The target is the helix-turn-helix DNA binding domain protein from Omegavirus.

Target sequence: MRNTALLNEVMQFILDYPEAHSQGAWWNAERETSCYGMLTCYLMGHDLLPGYTTLVRDYDGYTVPARDMAAKLLGLNGHEADTLFHGGNTVDELQRMVADLVAGKPLGSATSYWQKTGH

Starting binder sequence: DEPLDELYRKYPARRFIAYLLLLLRQYFRSKSKNIEAIYKKFKLTPLEKEVFEELVKIFDEEGINIETYRRRV

The predicted pose of the binder on its target:
């Protein structure tokens, strides 16, 4: 089900080390930043394949999309992953999404969160 | 028998080590290998600097390539 401990751990990483985070790309080579989803992978010991920005290895060595690995690690369905990993989310919107997920609430659309924050 | 197992045991906060590994990549990718450039760019605590220097030493002495390193869990 939802991995609430990991959800909070990734959020705290972003709050503790904001210079490592930018939501606009899974990996930004110029800024050396990653989105929430890619940071989830990093915290769990998965890194990008050399020369790629969206592929990682699982623990058995198979290549998988970083998005799918992050969703699996967090216990999210496809809609929840698409919403939380959306490149347009601000840190404030991520915090609200994570709080709702941890509380066991349904996750709304990204647009619903953006409207609340004055996106 | 992971090269960083002892370090992770000593500092159990996964976020702390993960952040320093991201900085370690910047260090090894730079042409200058200038640790002071890292310290000027990033506001590290004394403990973070100590552990970062330990990471540099581990990767150099163990011959571990930062670009191919994958921590097994």
């Amino acid at each position: 089900m939802r991995n609430t401990a990991l959800l909070n751990e990734v959020m705290q990483f972003i709050l503790d080390y904001p210079e490592a985070h930018s939501q606009g790309a899974w990996w930004n080579a110029e800024r050396e930043t990653s989105c929430y989803g890619m940071l989830t992978c990093y915290l769990m010991g998965h890194d990008l394949l050399p020369g790629y920005t969206t592929l990682v290895r699982d623990y058995d060595g198979y290549t998988v999309p970083a998005r799918d690995m992050a969703a699996k690690l967090l216990g999210l369905n496809g809609h929840e992953a698409d919403t939380l990993f959306h490149g347009g989310n601000t840190v404030d919107e991520l915090q609200r999404m994570v709080a709702d997920l941890v509380a066991g609430k349904p996750l709304g659309s990204a647009t619903s969160y953006w409207q609340k924050t004055g996106h | 028998d992971e090269p960083l197992d002892e370090l992770y045991r000593k500092y159990p906060a996964r976020r702390f080590i993960a952040y320093l590994l991201l900085l370690l990549r910047q260090y090894f990718r730079s042409k200058s290998k200038n640790i002071e450039a890292i310290y000027k760019k990033f506001k590290l605590t004394p403990l973070e600097k100590e552990v970062f220097e330990e990471l540099v030493k581990i990767f150099d002495e163990e011959g571990i390539n930062i670009e191919t390193y994958r921590r097994r869990v």

All structures and binding outcomes described here are computational predictions, not measurements.

## Mutant 1: R25H

What does R25H, in the binder's second helix, do to the starting design, the first parent? It is expected to reduce affinity. R25 forms a salt bridge with target D47, which a shorter, mostly neutral histidine probably cannot replace. The mutant cannot be placed reliably on the target, so its own contacts are unknown.

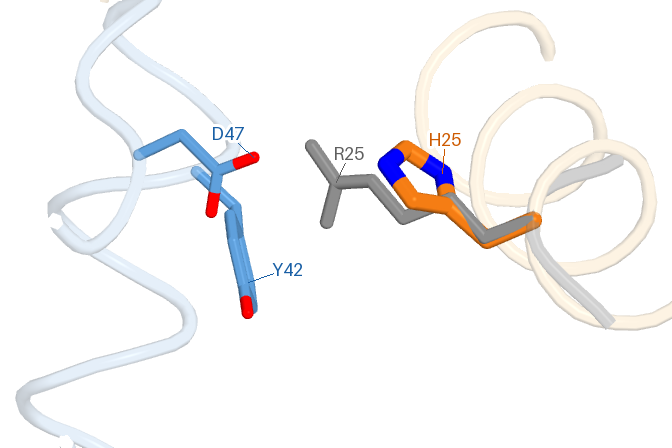
R25H laid onto the parent's pose, with the old side chain in gray, the new one in orange, and target Y42 and D47 in blue. Only one of the repeated predictions is pictured each time, with dashes for its possible hydrogen bonds; the description keeps to bonds found in a majority of the models.

## Mutant 2: A13N

How does the binder respond to the loop edit A13N? The modelled interaction gets much stronger, and this mutant becomes the parent. Neither alanine nor asparagine keeps a contact with the target, but nearby binder R15 gains a salt bridge with target E9. The benefit may be indirect, through the way the loop positions the start of helix 2.

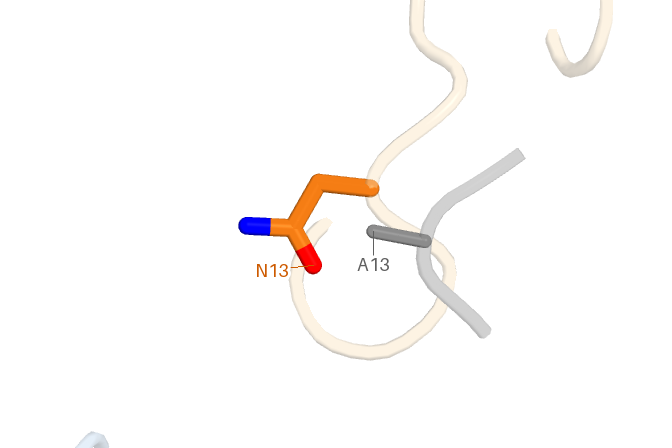
A13N, with no target residue near enough to show.

## Mutant 3: R29Y+V73Y

What comes of R29Y+V73Y, which puts tyrosines in helix 2 and at the binder's C terminus? Predicted affinity is lower. R29 grazes target W27 and E32, while Y29 makes no lasting contact. Position 73 trades packing on target M44 for packing on E9 and L43 and a hydrogen bond to E9. Salt bridges appear elsewhere, but binder R71 loses its hydrogen bond to the backbone of target L43. Neither edit can be blamed alone.

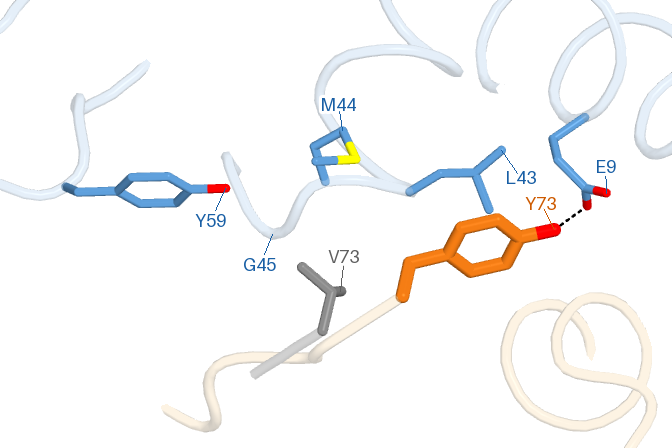
V73Y beside target E9, L43, M44, G45 and Y59.

## Mutant 4: R15V

Does R15V, early in helix 2, help or hurt? It is expected to reduce affinity sharply. R15 lies against target E9, Q12 and F13 and forms salt bridges with E9 and D16. Valine packs against target E9, F13 and Y17 but has no charge to offer. This acidic patch appears to favor a long, positive side chain.

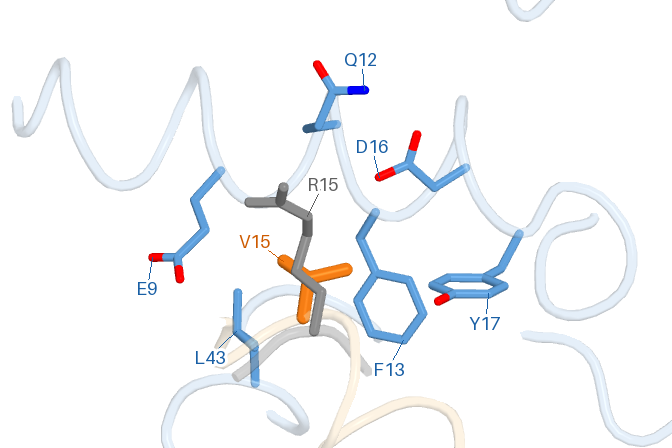
R15V among target E9, Q12, F13, D16 and Y17.

## Mutant 5: R29N+V73I

How does R29N+V73I compare with the parent? The modelled interaction gets weaker. The larger isoleucine keeps valine's contact with target M44 and adds L43, while N29 gives up arginine's light touch on target W27 and E32. Both mutants that replace R29 fall behind, but both also change V73, so the cause stays open.

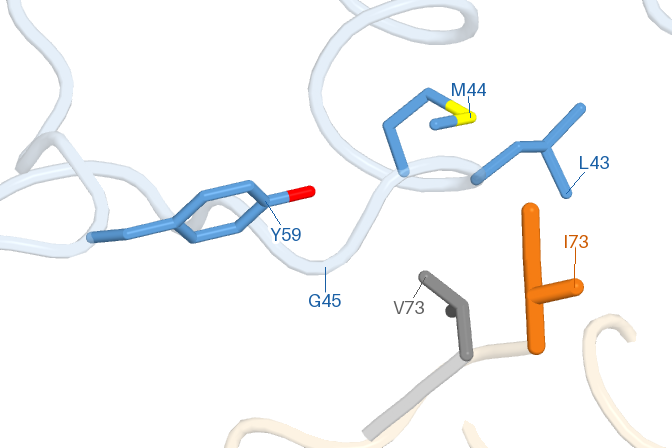
V73I next to target L43, M44, G45 and Y59.

## Mutant 6: Q26M+F42L

What happens when Q26M+F42L alters helices 2 and 3 together? Predicted affinity is far lower. M26 rests on target E32 as glutamine does, and L42 on target E19 as phenylalanine does. Elsewhere, binder R71 loses its hydrogen bond to the backbone of target L43. These modest changes do not explain so large a drop.

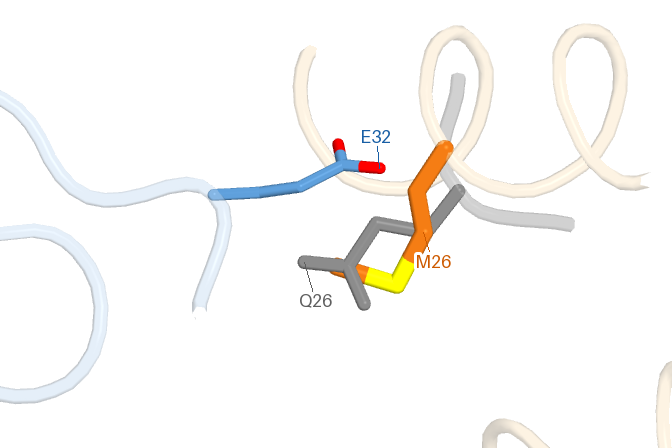
Q26M against target E32.

## Mutant 7: R71K

What is the effect of R71K, which keeps the positive charge in the binder's C-terminal loop? The edit is expected to reduce affinity. R71 packs against target Y42 and hydrogen-bonds to the backbone of Y42 and L43. Lysine retains only the packing, which suggests that charge alone is not what this site rewards.

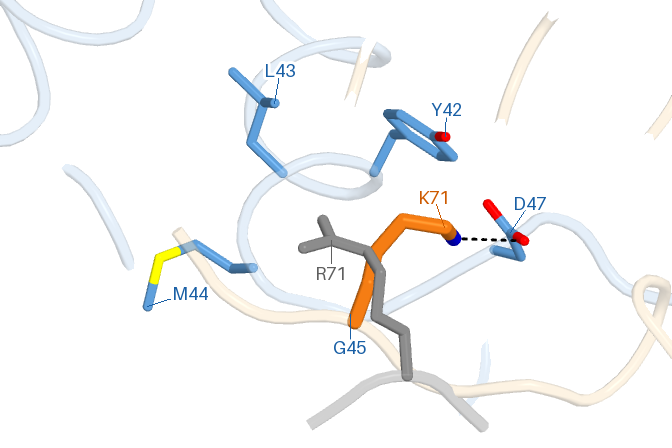
R71K near target Y42, L43, M44, G45 and D47.

## Mutant 8: Y19R

How does Y19R fare in helix 2? The modelled interaction gets much weaker. Y19 sits against target F13, Y17 and E19 and hydrogen-bonds to E19. Arginine still reaches F13 and Y17 and even forms a salt bridge with E19. The likely lesson is that a ring suits these aromatic neighbors, and an added charge pair does not make up for its loss.

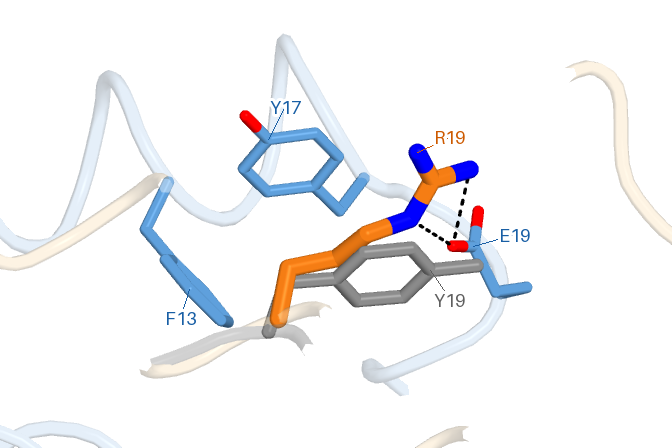
Y19R with target F13, Y17 and E19.

## Mutant 9: R71F

What does an aromatic ring do in the C-terminal loop, as in R71F? Predicted affinity is lower. Arginine's contacts with target Y42 and L43 give way to a main-chain hydrogen bond with G45, which makes no use of the ring. The tail seems to shift, as binder R72 takes over target M44 from V73, and V73 bonds to the backbone of target L43.

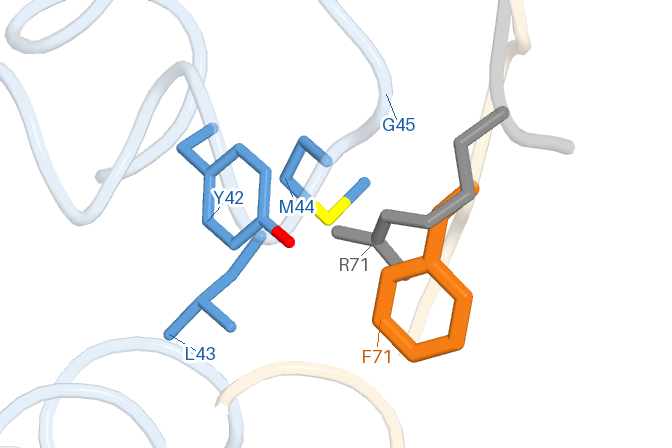
R71F alongside target Y42, L43, M44 and G45.

## Mutant 10: F16M+R71L

Which way does F16M+R71L move the design? The pair is expected to enhance affinity, and both edits join A13N in the parent. L71 packs against target Y42 and L43, replacing arginine's hydrogen bonds with nonpolar contact. In helix 2, M16 only brushes target Y17, as F16 does, but binder R15 shifts its packing from target E9 to D16 and Y17, and binder Y19 reaches target A20. Either edit, or both, may be responsible.

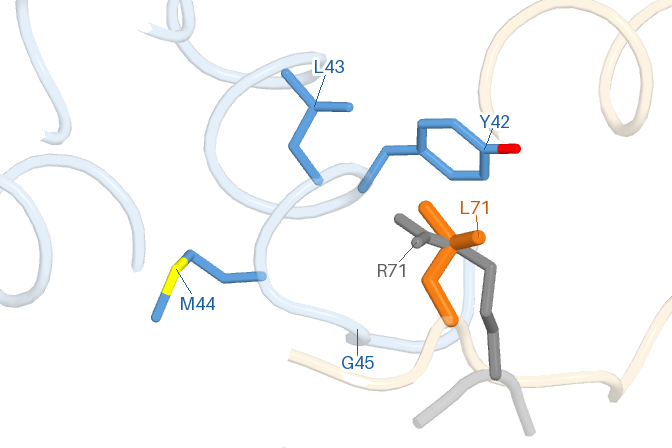
R71L beside target Y42, L43, M44 and G45.

## Mutant 11: A18G

How much does one methyl group matter when A18G removes it from helix 2? Predicted affinity falls steeply. The backbone hydrogen bond to target Y42 survives, but binder Y19 loses its hydrogen bond to target E19, and binder R70 loses contacts with target D47 and D58. Glycine is flexible and a poor helix former, so it may loosen the helix that presents much of the interface.

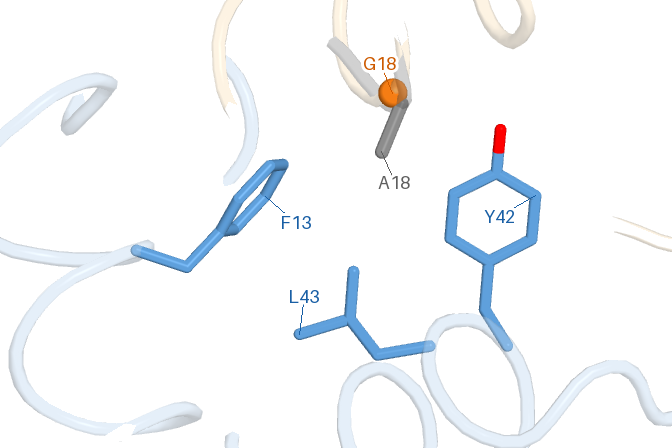
A18G near target F13, Y42 and L43.

## Mutant 12: L23A

What follows when L23A trims another side chain in helix 2? The modelled interaction gets stronger, and the edit is carried forward. Neither residue holds a contact with the target. Binder Q26 and K41, however, gain hydrogen bonds to the target backbone at E30 and R31, respectively, while binder Y19 loses its bond to target E19 and binder R70 sheds some contacts. The smaller residue perhaps lets the binder settle against that target loop.

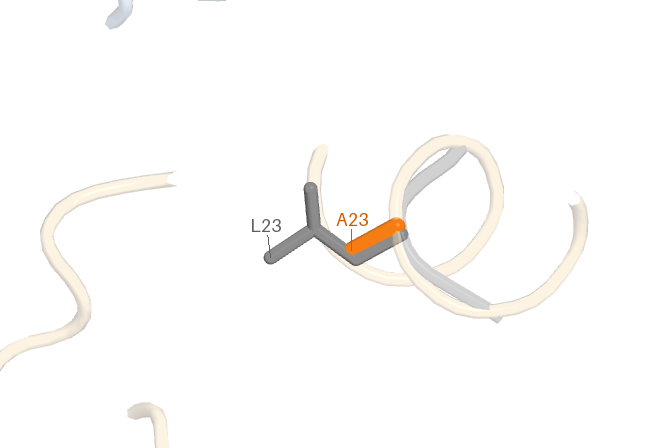
L23A, with no target residue close enough to appear.

## Mutant 13: L71S

What does the small, polar serine of L71S bring to the new parent? It is expected to reduce affinity greatly. Leucine packs against target Y42 and L43, whereas serine only skims the stretch from Y42 to G45. Binder R72 and V73 find new contacts, but binder Q26 and R29 lose hydrogen bonds to the backbone of target A29. This single edit suggests that leucine's nonpolar bulk matters.

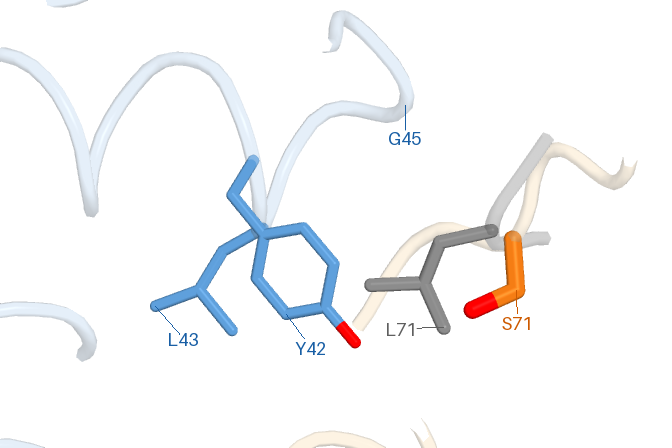
L71S facing target Y42, L43 and G45.

## Mutant 14: M16W+Y19L

How does helix 2 take M16W+Y19L, which adds one aromatic side chain and removes another? Predicted affinity is much lower. In the parent, M16 grazes target Y17, and binder Y19 nestles against target F13, Y17 and A20. The mutant has no dependable bound structure to inspect. Losing the tyrosine ring would fit the Y19R result, but the bulky tryptophan could also be at fault.

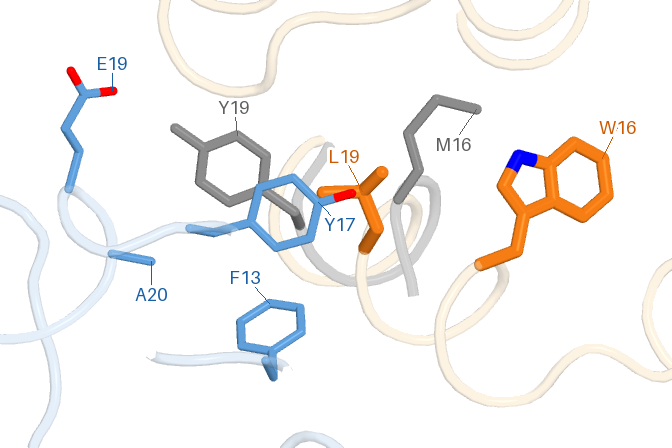
M16W+Y19L with target F13, Y17, E19 and A20.

## Mutant 15: N13Q

Does lengthening the loop's amide side chain with N13Q change anything? Predicted affinity stays about level, and the parent keeps N13. Neither residue makes a lasting target contact, and binder R70 merely moves its packing from target G45 to D47. Whatever asparagine offers over alanine, the similarly polar glutamine seems to offer too.

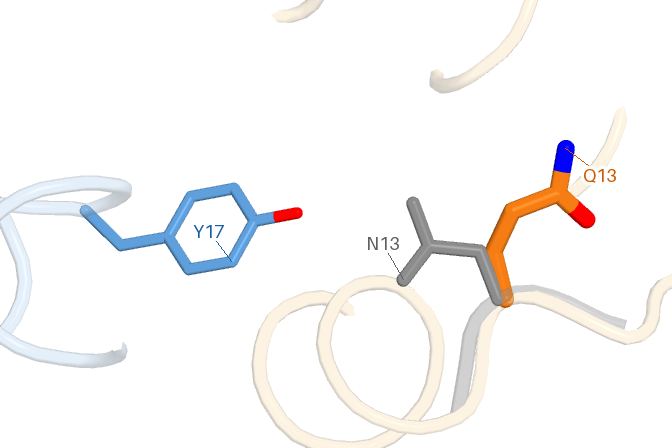
N13Q near target Y17.

## Mutant 16: I35P+F42Y

What do the two helix 3 edits of I35P+F42Y add up to? The modelled interaction is about as strong as before, and neither is kept. Position 35 has no settled target contact with either residue. F42 leans on target E32, while Y42 in the binder only brushes target E19 and E32. Helix 2 also loses contacts with target A29 and E32, so the contacts do not account for the even result.

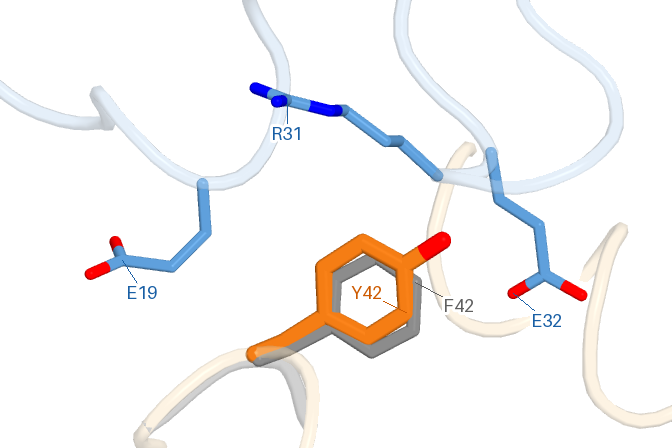
Binder edit F42Y beside target E19, R31 and E32.

## Mutant 17: R70Y

Where does R70Y, in the C-terminal loop, leave the design? The modelled interaction gets weaker. R70 forms a salt bridge with target D47, hydrogen-bonds to the backbone of G45 and D58, and lies against G45 and Y59. Tyrosine keeps only the packing on G45, and helix 2 loses contacts with target A29 and E32. Arginine's charge and hydrogen-bond donors probably suit this acidic surface better.

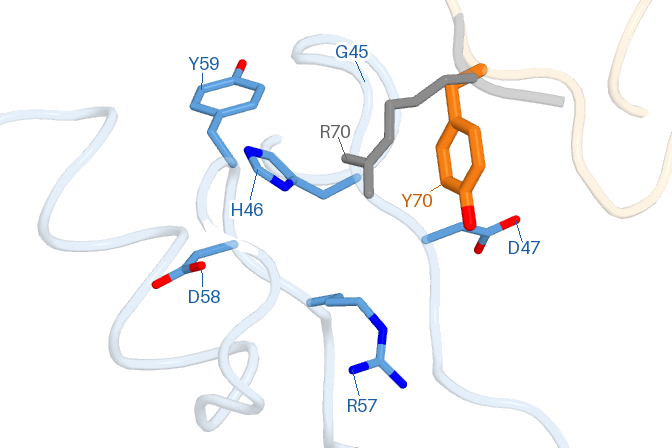
R70Y among target G45, H46, D47, R57, D58 and Y59.

## Mutant 18: L21F+L71V

What results from L21F+L71V, which enlarges one leucine and shortens another? The pair is expected to reduce affinity. Position 21, in helix 2, only grazes target Y42 either way. V71 still meets target Y42 but no longer L43. Binder V73 gains packing, while binder L22 loses target F13 and binder R70 loses its bonds to the target backbone. Valine may be too short, though L21F could share the cost.

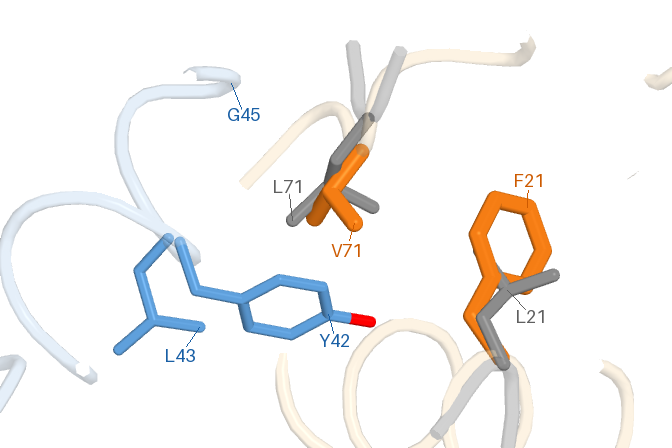
L21F+L71V with target Y42, L43 and G45.

## The best design and what the target favors

The best design is mutant 12, which carries A13N+F16M+L23A+R71L. Its interface is modelled with confidence, and its predicted affinity is far higher than that of the starting design.

Final binder sequence: DEPLDELYRKYPNRRMIAYLLLALRQYFRSKSKNIEAIYKKFKLTPLEKEVFEELVKIFDEEGINIETYRLRV

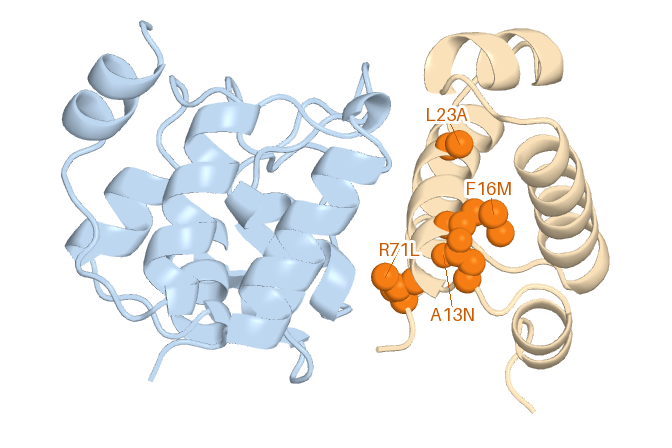
The whole final complex, with the target in pale blue, the binder in pale orange, and side chains that differ from the start as orange spheres.

The predictions favor a binder that holds on through helix 2 and its C-terminal loop. In the helix, they favor arginine at 15 for target E9 and D16, tyrosine at 19 against target F13 and Y17, and alanine over glycine at 18. Binder L22 packs against target F13 and Y42, while the polar binder residues R25, Q26, R29 and K41 engage the target loop from W27 to E32. In the tail, the preference is for arginine at 70, paired with target D47, and a medium-sized nonpolar residue, leucine, at 71 against target Y42 and L43. Away from direct contact, an amide at 13 and alanine at 23 are favored.

The changes to avoid, by these predictions, are removing the charge at 15, 25 or 70, replacing the ring at 19, and putting glycine at 18 or serine at 71.